The target was a putative conserved archaeal protein from Coprothermobacter, possibly a single domain of it.

Target sequence: MNSLINENSSKKKVVIVISSGDKQVIMPALNMALKSKRDNLYEDVKVQFFGISQKIAAEDPDVQELISELVKAGISPMACRHISDKFEVTVKLDNLGFDNVQIPIEIAKLVNEGYIPMVF

The site was a largely nonpolar surface of strands and helices with polar groups at its margins, and the starting design was a 63-residue minibinder.

Starting binder sequence: SEVEEAFREALKLARETGNPGLVRFAERMVEDGGDFLSDDELVKLLKAFAKELRKILEKQKNQ

Here is the predicted structure of the unmutated complex.
Amino acid sequence: MNSLINENSSKKKVVIVISSGDKQVIMPALNMALKSKRDNLYEDVKVQFFGISQKIAAEDPDVQELISELVKAGISPMACRHISDKFEVTVKLDNLGFDNVQIPIEIAKLVNEGYIPMVF
Amino acid sequence: SEVEEAFREALKLARETGNPGLVRFAERMVEDGGDFLSDDELVKLLKAFAKELRKILEKQKNQ
Repeated sequence: MNSLINENSSKKKVVIVISSGDKQVIMPALNMALKSKRDNLYEDVKVQFFGISQKIAAEDPDVQELISELVKAGISPMACRHISDKFEVTVKLDNLGFDNVQIPIEIAKLVNEGYIPMVF
Repeated sequence: SEVEEAFREALKLARETGNPGLVRFAERMVEDGGDFLSDDELVKLLKAFAKELRKILEKQKNQ
């Protein structure tokens, strides 16, 4: 069983997209990304924040602590530049280790590179 | 409306890719974005997404 799971996992890349404004959704999604990275469940794990979640990341210390753990594990989270500018959190997210990109463009590019999107 | 037209196009293209995650992303953009984005901003994001979805579909067509 482990060999079948490992073969499927070793071929797959994921992008975890966090759009929710609900901390009770954001925190488990971040923990899943972190655990997936630490346990090598996927060939690569990327994390994107898109929408209200970007404001929560800029404001909530618990979310920020998990983001710090992601960065330490080698995951640079992405945020939508336009929305970060709208919420006036672009500098804050940059300082937390985010790449401010155009998420609607970037998610499509990642899918074209074989990433499976999982949206929260 | 212009938002509904852009959304319908993005959703159609996302469904054509066969990728349920892209469909979910399009849905969340409209469902959540309406609370803080103007119609013009939302249309711009949806159109940028649709443009990239067309590139995915072109790649699938050539495979």

On the target, strand residues Val17, Phe50, Pro117 and Val119 formed the nonpolar surface together with a helix carrying Ile103, Pro104, Ile105, Ile107, Ala108 and Val111. Another helix presented His82, Ile83, Lys86 and Phe87, while Ser19 and Asn112 offered hydrogen bonds. The binder met this site mainly with its second and third helices. Nothing here was measured experimentally; all structures and binding effects are computational predictions.

In round 1, the Asp32Glu variant was predicted to engage the target about as strongly as the starting design did. Asp32, in the binder's second helix, had only grazed target Ser19. The longer glutamate lay against Ser19 and Gly51 and hydrogen-bonded to the backbone of Ile52. However, binder Phe36 lost its packing with target Gly51 and Ile83, and binder Glu41 its packing with Lys86, which may have offset the new contacts. The starting design remained the running best.

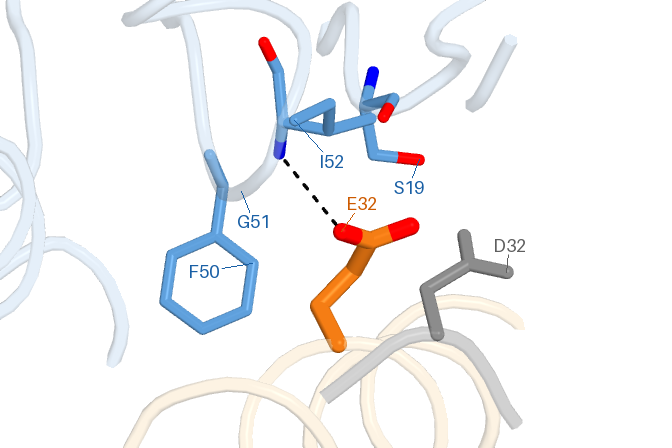
Asp32Glu beside target Ser19, Phe50, Gly51 and Ile52, with the old side chain gray, the new one orange and the target's residues blue. Throughout, dashed lines are the polar contacts of just the one model drawn; a bond that most other predictions lack is treated as absent in the text.

In round 2, the form carrying Phe36Tyr and Glu41Asp gripped the target about as tightly in the model. The tyrosine ring rested on target Gly51, Ile83 and Phe87, just as the phenylalanine had. In the binder's third helix, the shorter Asp41 kept the hydrogen bond to target His82 but gave up the salt bridge and packing with Lys86, at little apparent cost. Neither swap was kept.

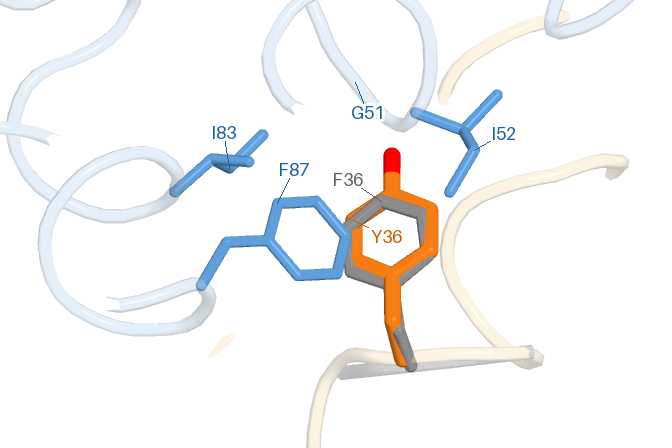
Phe36Tyr beside target Gly51, Ile52, Ile83 and Phe87.

Round 3 altered the binder by Arg28Met, and its predicted grip was greatly loosened. From the second helix, arginine had hydrogen-bonded to target Ser19 and the backbone of Phe120. Methionine lay against Ser19 and Val119 but could not donate those bonds, and packing shifted elsewhere in the interface. Covering a polar spot with a nonpolar side chain was a plausible cause, and the swap was dropped.

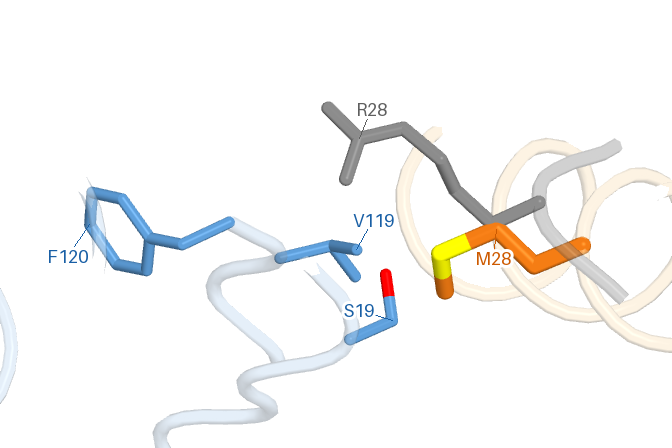
Arg28Met beside target Ser19, Val119 and Phe120.

In round 4, the computed binding call for Arg24Lys with Met29Lys was a large loss. Binder Arg24 had rested on target Val119, and binder Met29 on Phe50 and Pro104. The variant could not be placed reliably, leaving no new contacts to inspect. A charge facing that nonpolar pair seemed the likelier problem, though the swaps were made together. Both were discarded.

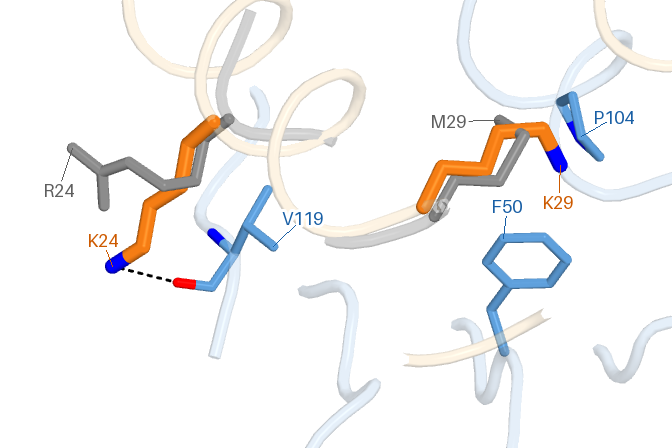
Met29Lys and Arg24Lys with target Phe50, Pro104 and Val119.

Round 5 predicted that the binder, if edited by Glu52Ala, would bind about as strongly. Glu52, in the third helix, had leaned on target Ile105 and Ala108, whereas alanine only brushed these and Pro104. The glutamate's packing therefore seemed to bring little net benefit. The running best was unchanged.

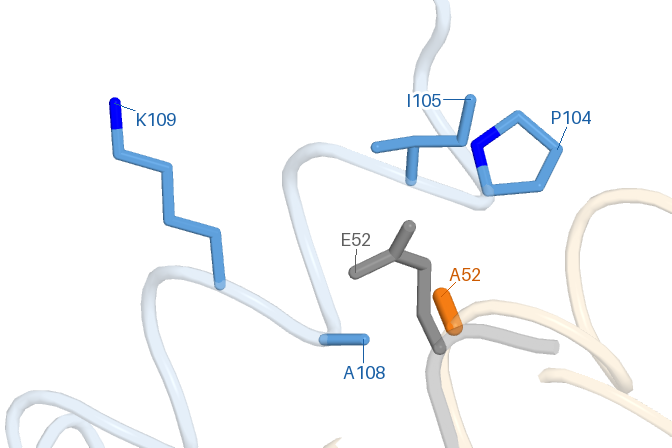
Glu52Ala beside target Pro104, Ile105, Ala108 and Lys109.

In round 6, the variant with Phe36Met and Ala48Trp was predicted to engage the target far less strongly than the running best did. Binder Phe36 had covered target Gly51, Ile83 and Phe87, and binder Ala48, in the third helix, had sat against Ile105. No dependable bound arrangement emerged. Losing the flat ring at one position or crowding the other with tryptophan could each have been responsible, and neither swap went forward.

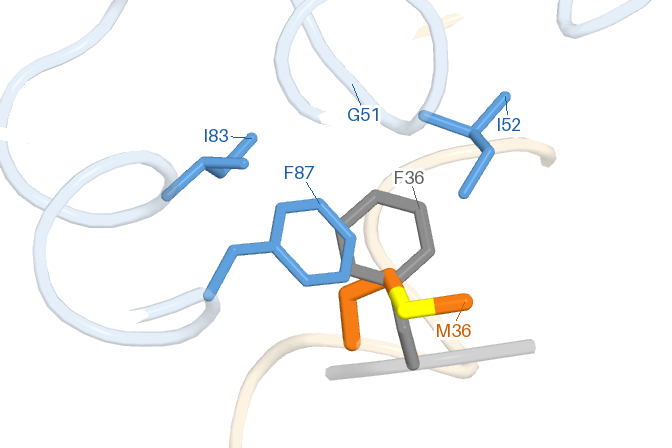
Phe36Met with target Gly51, Ile52, Ile83 and Phe87.

In round 7, the Phe49Val form gripped the target far less tightly in the prediction. Phe49 had reached from the binder's third helix to target Pro104 and Ile107, and with valine the binding geometry became uncertain. The short, branched side chain probably left that nonpolar patch uncovered, and valine also suits helices less well. Phenylalanine stayed.

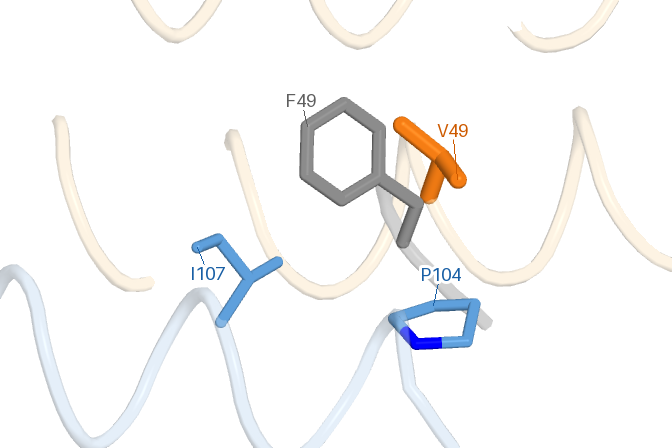
Phe49Val with target Pro104 and Ile107.

Round 8 altered the binder by Arg24Lys and Ala48Asp, and its modelled grip stayed about as it was. Lysine lay on target Val119 as arginine had, presumably through the hydrocarbon stem both share, and aspartate took over alanine's contact with target Ile105. This tolerance of Lys24 strengthened the suspicion of Met29Lys in round 4. The pair was not adopted.

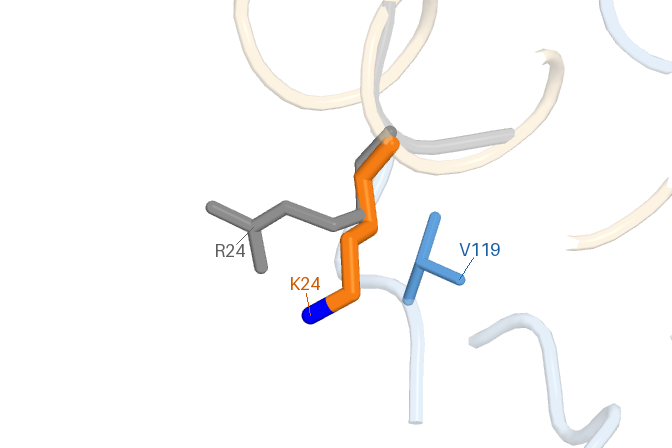
Arg24Lys beside target Val119.

In round 9, the computed binding call for Glu52Gly was a gain. Where glutamate had pressed against target Ile105 and Ala108, glycine scarcely reached Ala108. Elsewhere, binder Leu22 picked up target Pro117, and binder Phe36 formed a backbone hydrogen bond to target Lys86. Removing the side chain entirely may have let the binder settle differently, in a way that alanine had not allowed, although the local contacts alone did not explain the gain. The Glu52Gly design became the running best.

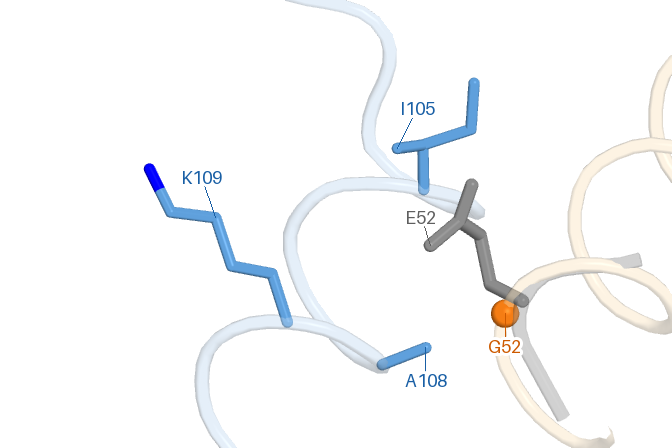
Glu52Gly beside target Ile105, Ala108 and Lys109.

Round 10 predicted that this binder, if edited by Lys55Arg, would bind about as strongly. Both long, positive side chains only skimmed target Asn112 from the third helix, so the exchange offered little new chemistry. The backbone hydrogen bond from binder Phe36 to target Lys86 disappeared without a clear penalty, suggesting that it alone had not accounted for the previous gain. Lysine was retained.

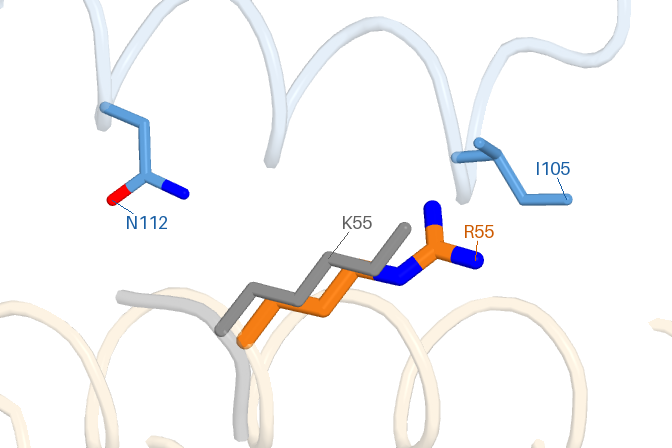
Lys55Arg near target Ile105 and Asn112.

In round 11, the variant with Lys44Tyr and Ala48Gln was computed to engage the target about as strongly as the running best did. Lys44, in the third helix, had made no lasting contact, while tyrosine hydrogen-bonded to target Gln102. Glutamine lay on target Ile105 as alanine had, and binder Leu37 met target Lys86. An exposed hydrogen bond competes with water, which may explain why the added one brought no evident benefit. Both swaps were set aside.

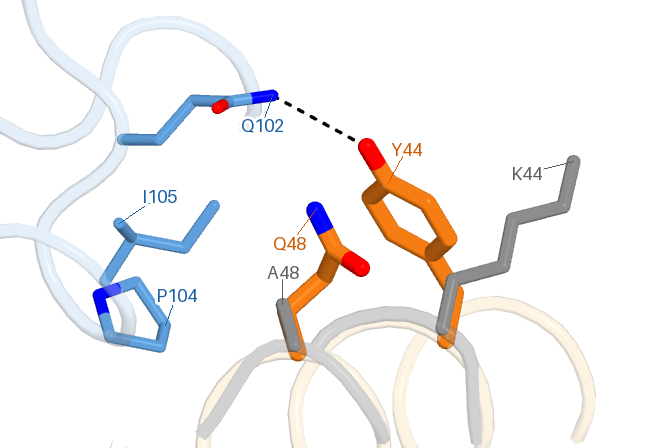
Ala48Gln and Lys44Tyr beside target Gln102, Pro104 and Ile105.

In round 12, the form carrying Leu22Lys and Phe36Met was predicted to grip far less tightly. Leu22, in the binder's second helix, had nestled among target Ile107, Val111 and Pro117, and the Phe36 ring had lain across target Gly51, Ile52, Ile83 and Phe87. The variant had no trustworthy placement. Burying a lysine among nonpolar groups would be costly, but Phe36Met had now appeared in two large losses, so the blame could not be assigned. Neither swap was kept.

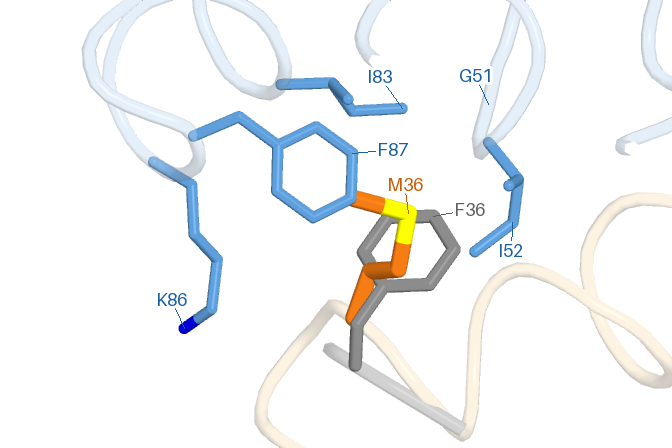
Phe36Met, with the variant laid onto the earlier design's pose, beside target Gly51, Ile52, Ile83, Lys86 and Phe87.

Round 13 altered the binder by Phe25Trp, and its predicted grip was sharply loosened. Phe25, in the second helix, had sat among target Val17, Phe50, Ile103, Pro104 and Ile107. Tryptophan kept all of these and added Val119, but binder Asn19, Leu22 and Ala48 lost their contacts with target Pro117, Ile107 and Ile105, respectively. The larger ring seemed to prop the surrounding interface apart, and the swap was rejected.

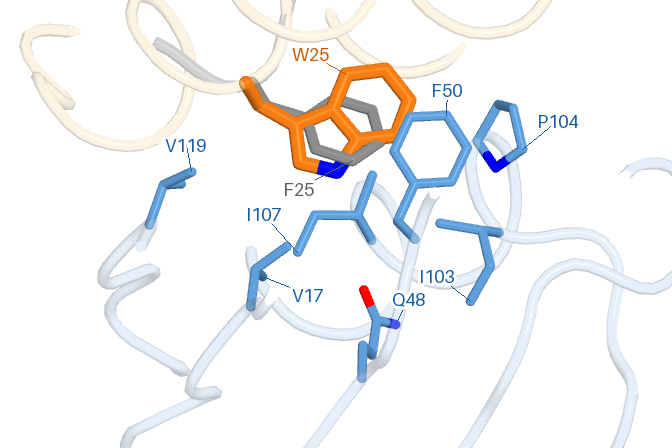
Phe25Trp among target Val17, Phe50, Ile103, Pro104, Ile107 and Val119.

In round 14, the computed binding call for Arg28Met with Glu41Tyr was a large loss. Methionine spread over target Val17, Ser19, Phe50 and Val119 but again lacked arginine's hydrogen bond to Ser19, which binder Asp32 now bonded instead. Tyrosine stayed against target His82 and bonded to Gln102, forfeiting glutamate's hydrogen bond to His82 and salt bridge with Lys86. Given round 3, Arg28Met could have sufficed for the loss, leaving the tyrosine's share unknown. Both were dropped.

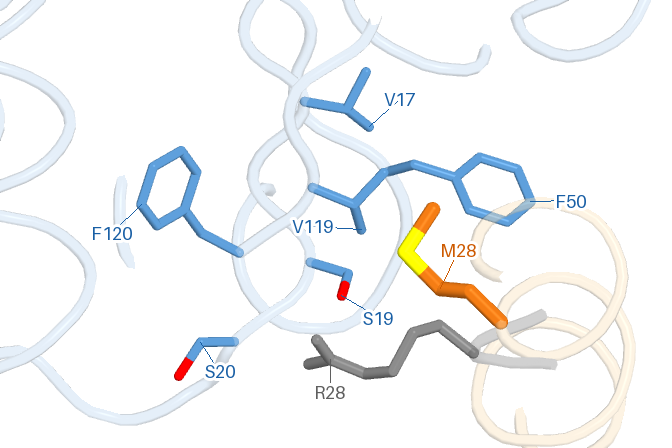
Arg28Met beside target Val17, Ser19, Ser20, Phe50, Val119 and Phe120.

Round 15 predicted that the binder, if edited by Glu41Asp alone, would bind about as strongly. This time aspartate preserved both the hydrogen bond to target His82 and the salt bridge with Lys86, though not the packing against that lysine. Binder Phe36 lost its contact with target Ile52 and its backbone bond to Lys86. Either acid appeared to suit this basic patch, and glutamate stayed.

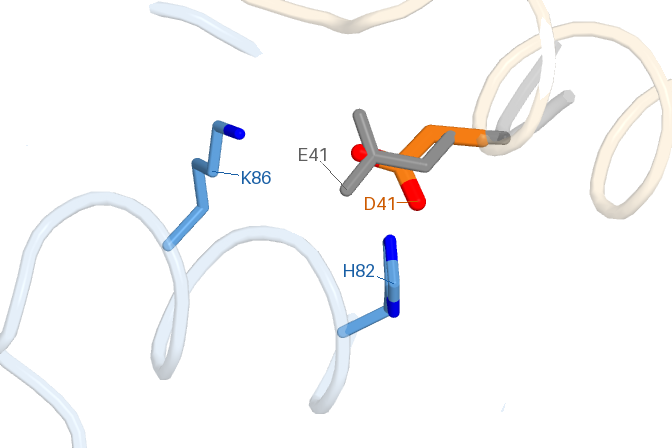
Glu41Asp beside target His82 and Lys86.

In round 16, the variant with Phe25Met and Arg28Ser engaged the target, by prediction, about as strongly as the running best did. Methionine held on to target Val17, Phe50 and Ile107 but not Ile103 or Pro104, and serine only brushed the Ser19 that arginine had bonded. Binder Leu22, Phe36 and Ala48 also lost contacts, so the contacts did not explain the even result. Perhaps flexible methionine fitted where tryptophan could not, and small, polar serine left Ser19 open to water as Met28 had not. The pair was not carried forward.

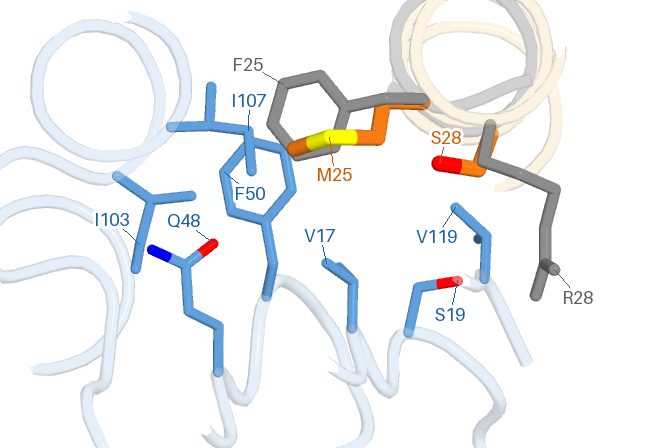
Phe25Met and Arg28Ser among target Val17, Ser19, Phe50, Ile103, Ile107 and Val119.

In round 17, the form carrying Ala48Gln and Ile56Val was predicted to grip more tightly. Glutamine kept alanine's contact with target Ile105, and valine, further along the third helix, met target Ala108, Val111 and Asn112 just as isoleucine had. Binder Leu37 came against target Lys86, and binder Lys55 gained a backbone hydrogen bond to Asn112. Since Ala48Gln had brought no gain alongside Lys44Tyr, a closer fit by the smaller valine was a tempting explanation, but neither swap was tested alone. Both joined Glu52Gly in the running best.

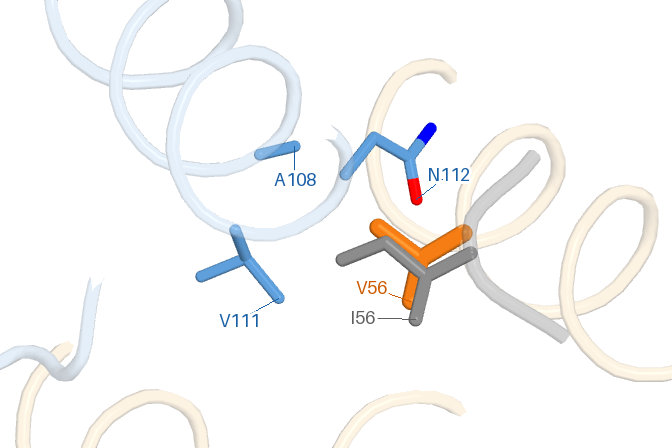
Ile56Val beside target Ala108, Val111 and Asn112.

Round 18 altered the binder by Asp32Glu and Phe36Tyr, and its computed grip remained about as it was. Glutamate turned a glancing contact with target Ser19 into a hydrogen bond. Tyrosine preserved the ring's packing with target Gly51, Ile52, Ile83 and Phe87 but lost the backbone bond to Lys86. These changes may have balanced out, and neither swap was kept.

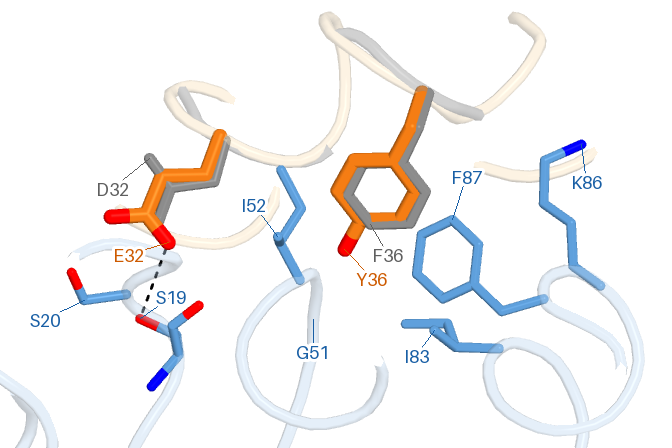
Phe36Tyr and Asp32Glu beside target Ser19, Gly51, Ile52, Ile83, Lys86 and Phe87.

The best design overall was the one from round 17, carrying Ala48Gln, Glu52Gly and Ile56Val. It was predicted to bind more strongly than the starting design, and its interface was modelled with confidence.

Final binder sequence: SEVEEAFREALKLARETGNPGLVRFAERMVEDGGDFLSDDELVKLLKQFAKGLRKVLEKQKNQ

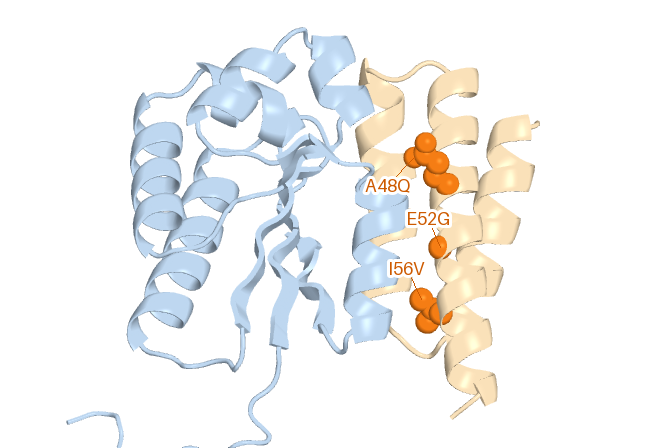
The whole final complex, with the target pale blue, the binder pale orange and the side chains that differ from the start as orange spheres.

Taken together, the predictions favored a closely fitted nonpolar center, with binder Phe25 on target Val17, Phe50 and the neighboring helix, and binder Phe49 on Pro104 and Ile107. Tryptophan at 25 and valine at 49 were swaps to avoid, while methionine at 25 was tolerated alongside Ser28. They also favored keeping binder Leu22 and Met29 nonpolar and an aromatic ring, phenylalanine or tyrosine, at 36, although the evidence against lysine at 22 and 29 and methionine at 36 came only from paired swaps.

At the polar margins, the predictions favored arginine at binder position 28 facing target Ser19, accepted serine there in that one pairing, and disfavored methionine. Either acid served at 41 beside target His82 and Lys86. Binder positions 24, 32, 44 and 55 allowed some variation, but added hydrogen bonds from 32 and 44 brought no evident gain. Along the third helix, the predictions favored less bulk facing target Ala108, with glycine at 52 and with valine at 56 in combination with glutamine at 48.